The target is a thioredoxin family protein from a Thermoplasmata archaeon.

Target sequence: MEKWGAEAFQGNRLDRPGDWGICFLADWCPFCRAYVRVFKKLDGAAPFPLAIADVTDLDSPLWDSFHIDVVPTLVAFRDGKAIWRKDGERMVGLTARDLDELRKALAR

Starting binder sequence: MTEAQRKALLMAAAFQQGGPENRKLILEYFKKAAKKSPKWAEEIKENRELFKKLFGEEFVKELEAAQ

All structures and binding outcomes here are computed, not measured.

Problem: The starting minibinder is the first baseline. How would predicted binding shift if it took on p.Ala14Leu?

Solution: It would likely weaken sharply, so the baseline stays. Ala14, in the binder's first helix, rests against target Trp28. With leucine, no reliable bound arrangement emerges, suggesting that a branched side chain fits poorly in this space.

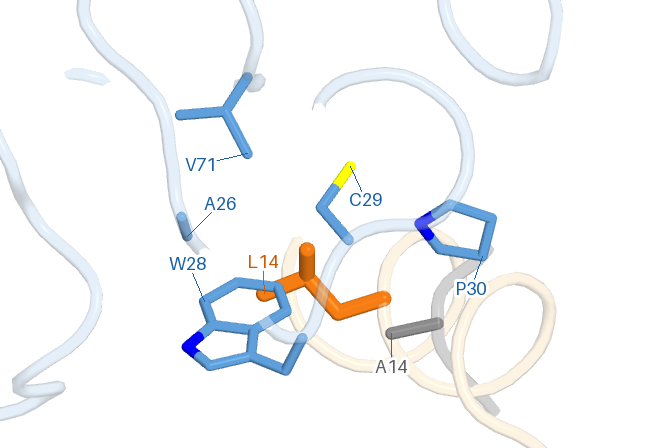
The p.Ala14Leu variant is overlaid on the earlier pose near target Trp28 and Pro30, with the old side chain gray, the new one orange and target residues blue. Dashes in these pictures mark polar contacts in a single prediction; the text goes by what most predictions agree on, which may be fewer bonds.

Problem: Would p.Ala14Phe hurt the binder's predicted grip?

Solution: Yes, binding is expected to weaken, and alanine stays. An aromatic ring could in principle stack with target Trp28, but this design cannot be placed reliably. Room is probably limited, though size alone does not explain why leucine fares worse.

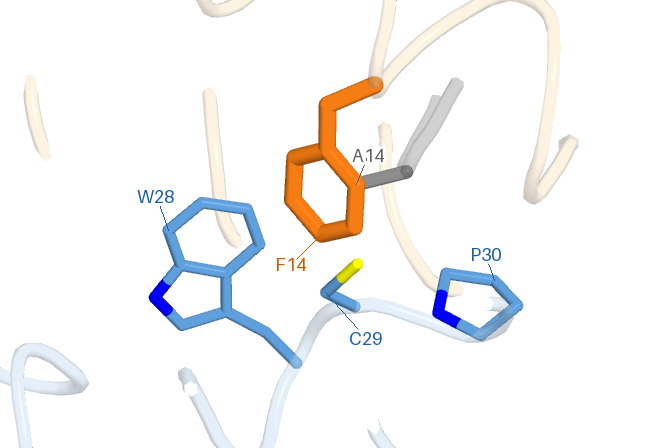
The p.Ala14Phe replacement is shown with target Trp28, Cys29 and Pro30.

Problem: What change in predicted affinity results from p.Ala14Tyr with p.Gly18Val?

Solution: Predicted affinity falls, and neither is kept. In the baseline, Ala14 meets target Trp28 while Gly18, in the same helix, only grazes target Pro30. Enlarging both leaves the binding mode uncertain. Crowding is plausible, but the two effects cannot be separated.

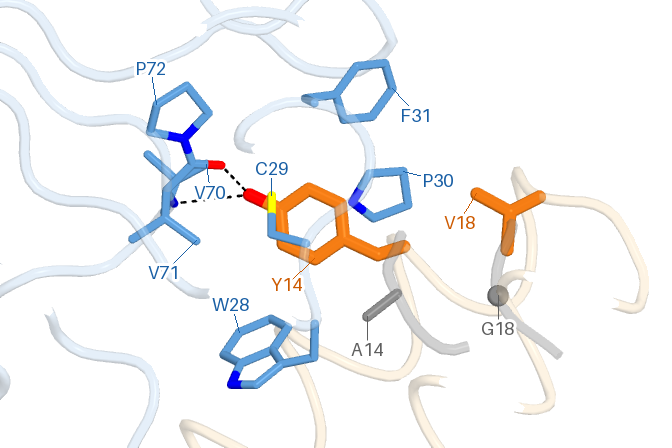
The p.Ala14Tyr and p.Gly18Val replacements are shown with target Trp28, Pro30 and Phe31.

Problem: How would predicted binding shift with p.Glu3Arg?

Solution: It would likely weaken, so Glu3 remains. This first-helix residue lies near target Asp64, another negative charge, and reversing its charge might seem helpful. Yet the arginine design yields no dependable complex, and the contacts do not explain why.

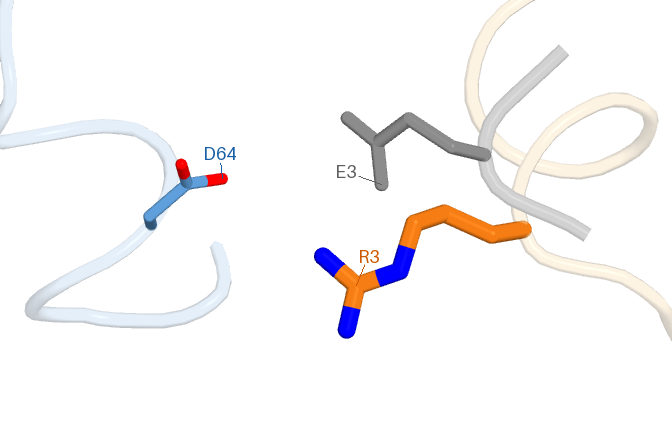
The p.Glu3Arg variant is overlaid on the earlier pose beside target Asp64.

Problem: Would p.Tyr29Gln hurt the predicted grip?

Solution: No, binding is expected to improve, and this design becomes the baseline. Tyr29, in the second helix, touches target Leu58, whereas glutamine reaches Trp28 and Thr56 as well. Binder Lys7 gains contact with target Leu58 and Trp63, and binder Leu10 with Trp28. Meanwhile, binder Ala13 leaves target Phe31 and Met91, and binder Arg6 loses its packing against target Asp69. The slimmer, polar side chain may let the helices settle more closely around Trp28 and Leu58.

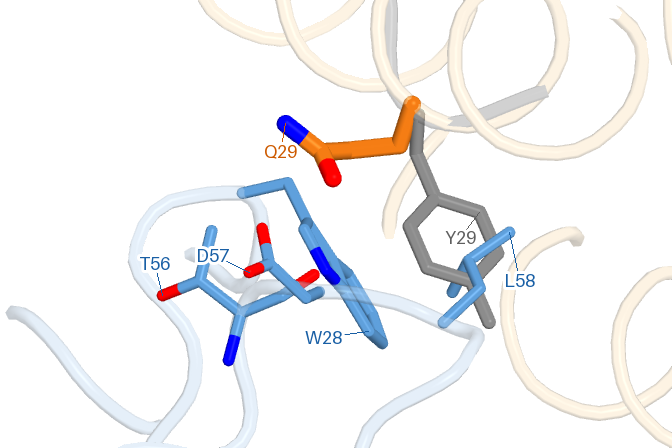
The p.Tyr29Gln replacement is shown near target Trp28, Thr56 and Leu58, with the old binder overlaid on the new pose.

Problem: What change in predicted affinity results from p.Asn22Thr?

Solution: Predicted affinity holds about steady, and the baseline stays. Asn22, in the second helix, hydrogen-bonds to the backbone of target Trp28. Threonine instead touches target Pro30 and hydrogen-bonds to Arg33, while binder Leu10 gains contact with target Asp69. The exchange appears roughly even.

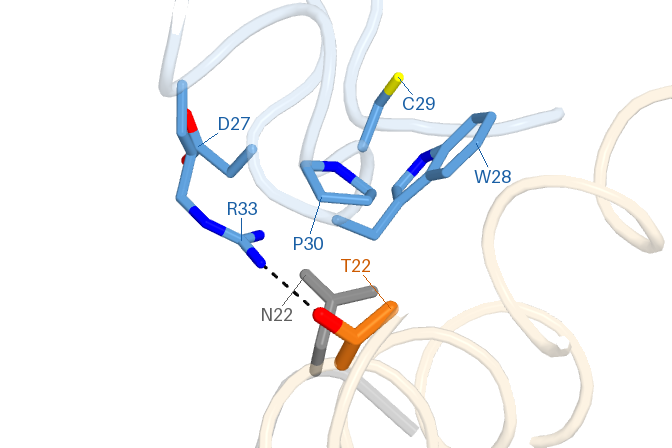
The p.Asn22Thr replacement is shown with target Trp28, Pro30 and Arg33.

Problem: How would predicted binding shift with p.Asn22Asp?

Solution: It would probably strengthen, and Asp22 joins the baseline. Aspartate resembles asparagine in shape but is negatively charged. It trades the hydrogen bond to target Trp28 for a salt bridge with target Arg33, a likely source of the gain. Binder Gln29 also forms a hydrogen bond to the backbone of target Leu58, and binder Leu10 meets target Asp69.

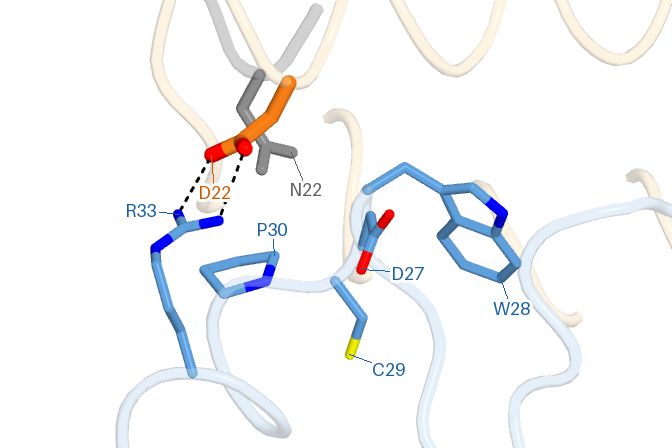
The p.Asn22Asp replacement is shown with target Trp28 and Arg33.

Problem: Would p.Asp22Ala hurt the predicted grip?

Solution: Yes, binding is expected to weaken, so Asp22 stays. Alanine cannot form the salt bridge with target Arg33 and only brushes Trp28. The Gln29 hydrogen bond and the Leu10 contact that arrived with aspartate disappear, although binder Ala14 now meets target Pro30. Position 22 seems to need a side chain that engages this patch.

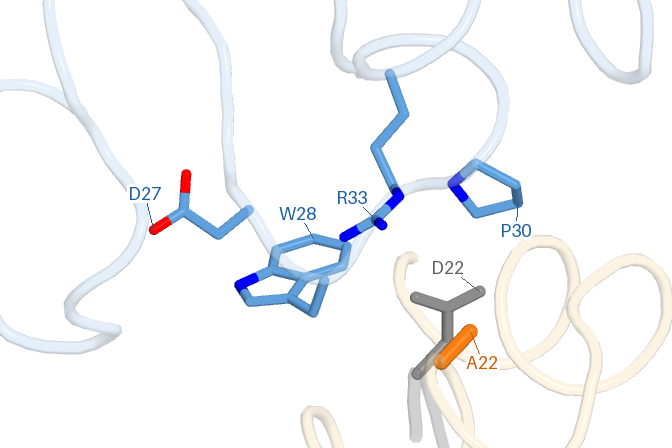
The p.Asp22Ala replacement is shown with target Trp28, Pro30 and Arg33.

Problem: What change in predicted affinity results from p.Ala14Gly with p.Lys32Gln?

Solution: Predicted affinity falls steeply, and neither is kept. Glycine gives up alanine's contact with target Trp28 and scarcely reaches Pro30. In the second helix, Gln32 loses lysine's salt bridge to target Asp57, which binder Lys36 takes over. Binder Arg6 and Leu10 lose interactions with target Asp69, and binder Ile26 leaves Trp28. Poorer packing, glycine's tendency to loosen helices and the lost charge could all contribute.

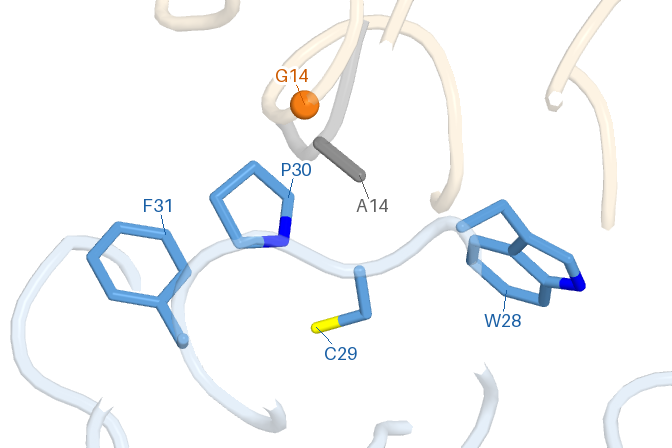
The p.Ala14Gly replacement is shown with target Trp28, Pro30 and Phe31.

Problem: How would predicted binding shift with p.Ile26Lys?

Solution: It would likely weaken greatly, so Ile26 remains. This second-helix isoleucine lies against target Trp28, and the lysine design has no trustworthy placement. Putting a charge into a hydrophobic contact is probably costly.

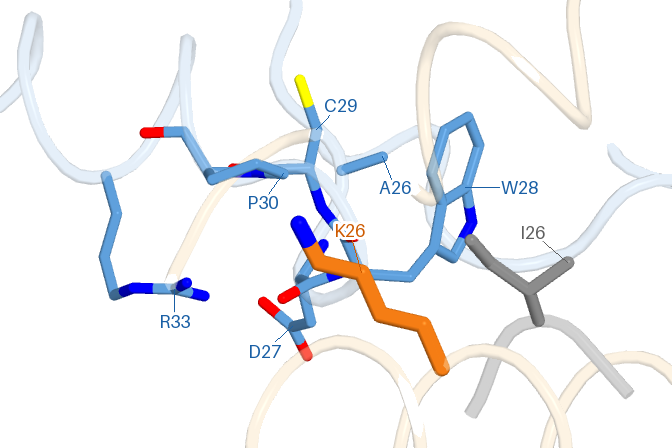
The p.Ile26Lys variant is overlaid on the earlier pose near target Asp27 and Trp28.

Problem: Would p.Ala14Ser with p.Asp22Tyr hurt the predicted grip?

Solution: No, binding is expected to improve, and both enter the baseline. Serine, still small, keeps alanine's contact with target Trp28 and adds Pro30. Tyrosine gives up aspartate's salt bridge but spreads across target Trp28, Cys29, Pro30 and Arg33, hydrogen-bonding to the last. Binder Glu21 now forms a salt bridge to Arg33, while binder Gln29 loses its hydrogen bond to target Leu58. Broader coverage plausibly helps, but neither replacement can be credited alone.

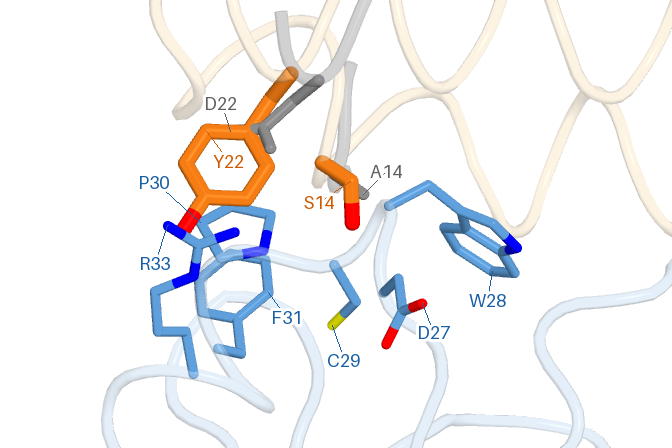
The p.Asp22Tyr and p.Ala14Ser replacements are shown with target Trp28, Cys29, Pro30 and Arg33.

Problem: What change in predicted affinity results from p.Gln17Arg?

Solution: Predicted affinity barely moves, and Gln17 stays. From the first helix, glutamine touches target Phe31 and Met91, while arginine touches Pro30 and Phe31. Either long side chain can apparently lie along this nonpolar surface, and the added charge finds no salt-bridge partner.

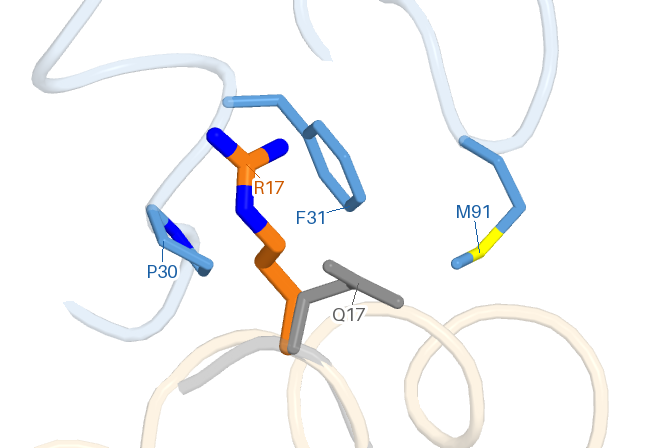
The p.Gln17Arg replacement is shown with target Pro30, Phe31 and Met91.

Problem: How would predicted binding shift with p.Met11Arg and p.Tyr22Arg together?

Solution: It would likely weaken sharply, and the baseline stays. Met11, in the first helix, spans target Trp28 and Leu58, and Tyr22 covers the patch from Trp28 to Arg33. With both arginines, no credible complex emerges. Arg11 may bring charge into a nonpolar site and Arg22 may repel target Arg33, but their shares are unknown.

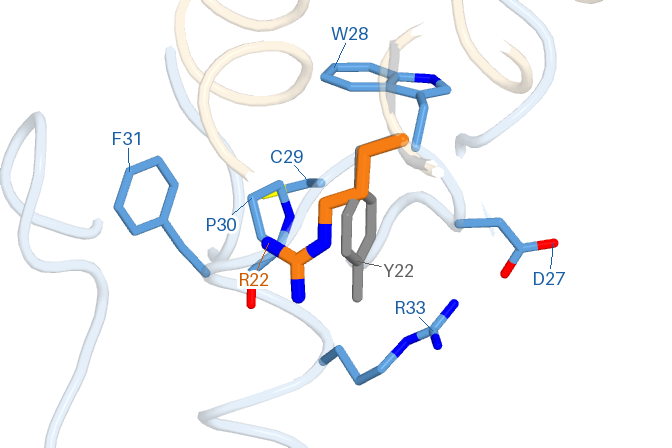
The p.Tyr22Arg replacement is shown near target Trp28, Pro30 and Arg33, with the variant overlaid on the earlier pose.

Problem: Would p.Tyr22Phe hurt the predicted grip?

Solution: No, binding is expected to improve, and Phe22 joins the baseline. Removing the hydroxyl ends the hydrogen bond to target Arg33, but the ring still covers Trp28, Cys29, Pro30 and Arg33. That bond is evidently dispensable. The contacts do not explain the gain, though a less polar ring may be easier to bury.

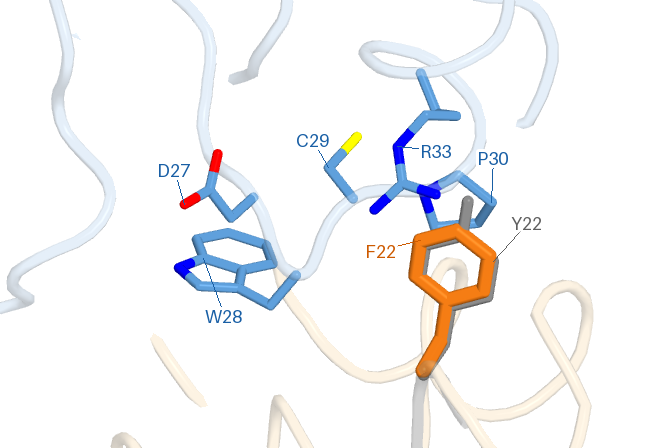
The p.Tyr22Phe replacement is shown with target Trp28, Cys29, Pro30 and Arg33.

Problem: What change in predicted affinity results from p.Pro38Gly?

Solution: Predicted affinity is essentially unchanged, and Pro38 stays. Neither residue makes lasting contact with the target from this third-helix position, which probably explains the tolerance. Binder Ala33 loses contact with target Leu58 at no evident cost.

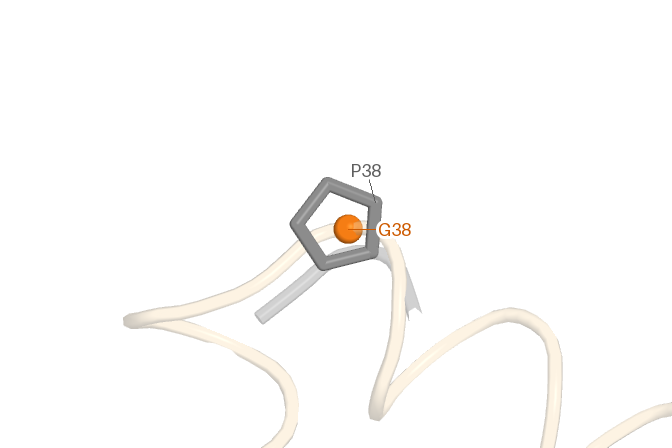
The p.Pro38Gly replacement is shown, with no target residue near enough to draw.

Problem: How would predicted binding shift with p.Met11Ile and p.Phe30Val together?

Solution: It would likely weaken greatly, so neither is kept. Ile11 retains methionine's contact with target Trp28 but not Leu58. In the second helix, Val30 only skims Leu58, which phenylalanine meets fully. Binder Lys7 and Ala33 also lose their packing against Leu58, and binder Leu10 leaves target Val70. A new salt bridge from binder Arg6 to target Asp64 and a hydrogen bond from Lys7 to the Leu58 backbone do not compensate. Together, the shorter, branched side chains probably leave Leu58 poorly enclosed.

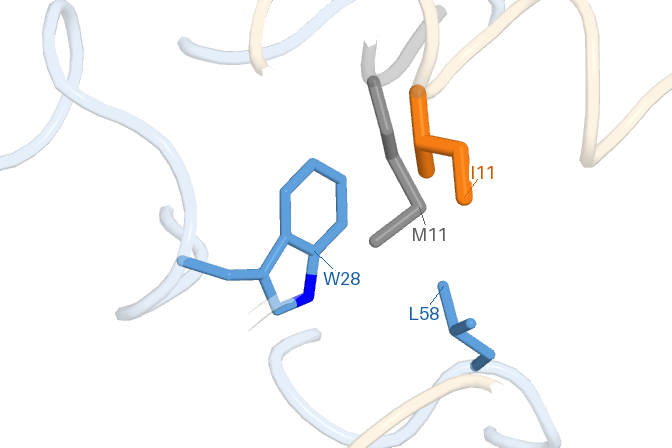
The p.Met11Ile replacement is shown with target Trp28 and Leu58.

Problem: Would p.Met11Glu hurt the predicted grip?

Solution: Yes, binding is expected to weaken severely, and Met11 stays. Methionine lies against both target Trp28 and Leu58, whereas the glutamate design cannot be positioned with confidence. Taken with the arginine and isoleucine designs, which each carry another replacement, this suggests a need for long, flexible, nonpolar side chains here.

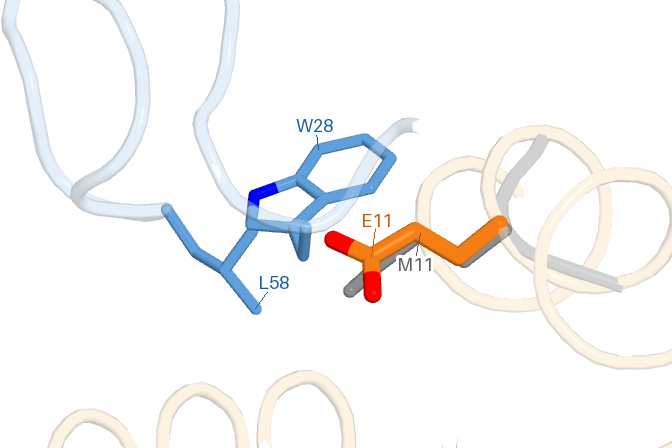
The p.Met11Glu variant is overlaid on the earlier pose beside target Trp28 and Leu58.

Problem: What change in predicted affinity results from p.Trp40Gln?

Solution: Predicted affinity falls, so Trp40 remains. Tryptophan reaches target Leu58 from the third helix, while glutamine makes no lasting contact. Binder Lys7, Leu10 and Ala33 also lose contact with target Trp63, Val70 and Leu58, respectively. The large ring may both cover Leu58 and brace the neighboring helices.

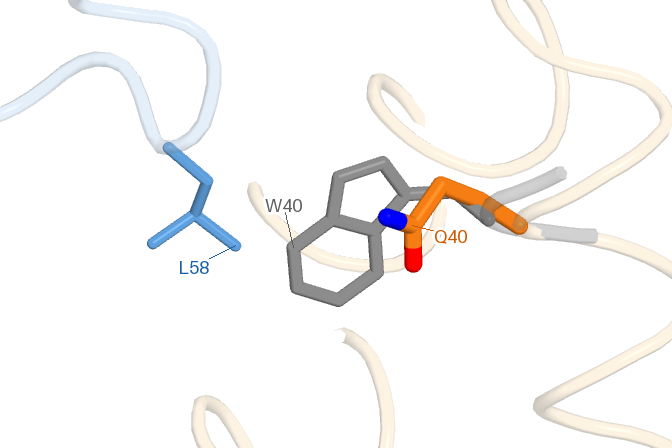
The p.Trp40Gln replacement is shown with target Leu58.

Problem: How would predicted binding shift with p.Gln29Met?

Solution: It would likely weaken sharply, and Gln29 stays. Methionine touches the same target residues as glutamine, namely Trp28, Thr56 and Leu58, though binder Ile26 loses contact with Trp28. These contacts hardly account for so large a drop. Since tyrosine also fares worse here, a slim side chain with a polar amide may suit this spot best.

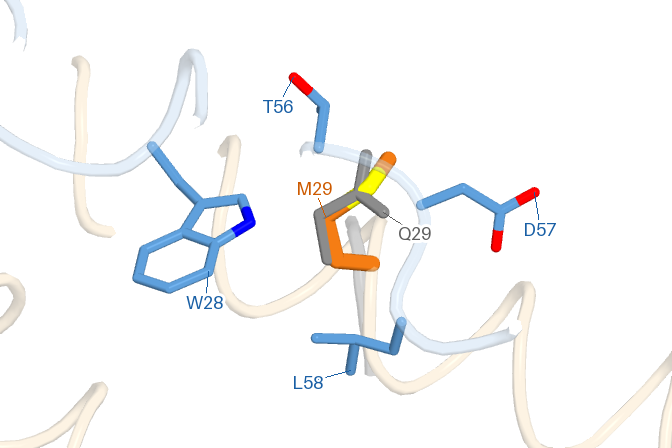
The p.Gln29Met replacement is shown with target Trp28, Thr56 and Leu58.

The best design overall is the baseline established by p.Tyr22Phe. It differs from the start by p.Ala14Ser, p.Asn22Phe and p.Tyr29Gln, has a confidently modelled interface, and is predicted to bind far better.

Final binder sequence: MTEAQRKALLMAASFQQGGPEFRKLILEQFKKAAKKSPKWAEEIKENRELFKKLFGEEFVKELEAAQ

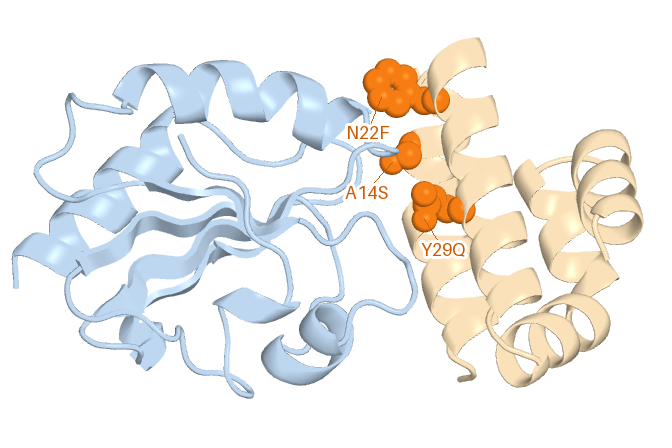
The final complex shows the target in pale blue and the binder in pale orange, with side chains that differ from the start as orange spheres.

The predictions favor a binder that encloses target Trp28 and Leu58 in largely nonpolar side chains. Binder Leu10, Leu25 and Ile26 meet Trp28, Phe30 and Trp40 meet Leu58, and Met11 spans both. Position 14 does best with a small side chain such as serine or alanine, and position 29 with glutamine. At position 22, aspartate helps, probably by pairing with target Arg33, but the best design lays phenylalanine across Trp28, Cys29, Pro30 and Arg33. At the rim, binder Lys32 and Lys36 pair with target Asp57 and Asp59, although their individual value is untested. Positions 17 and 38 tolerate the replacements tried.

The predictions argue against bulk at position 14, charge at 11 or 26, alanine at 22, methionine at 29, arginine at 3, and shrinking the large side chains around target Leu58.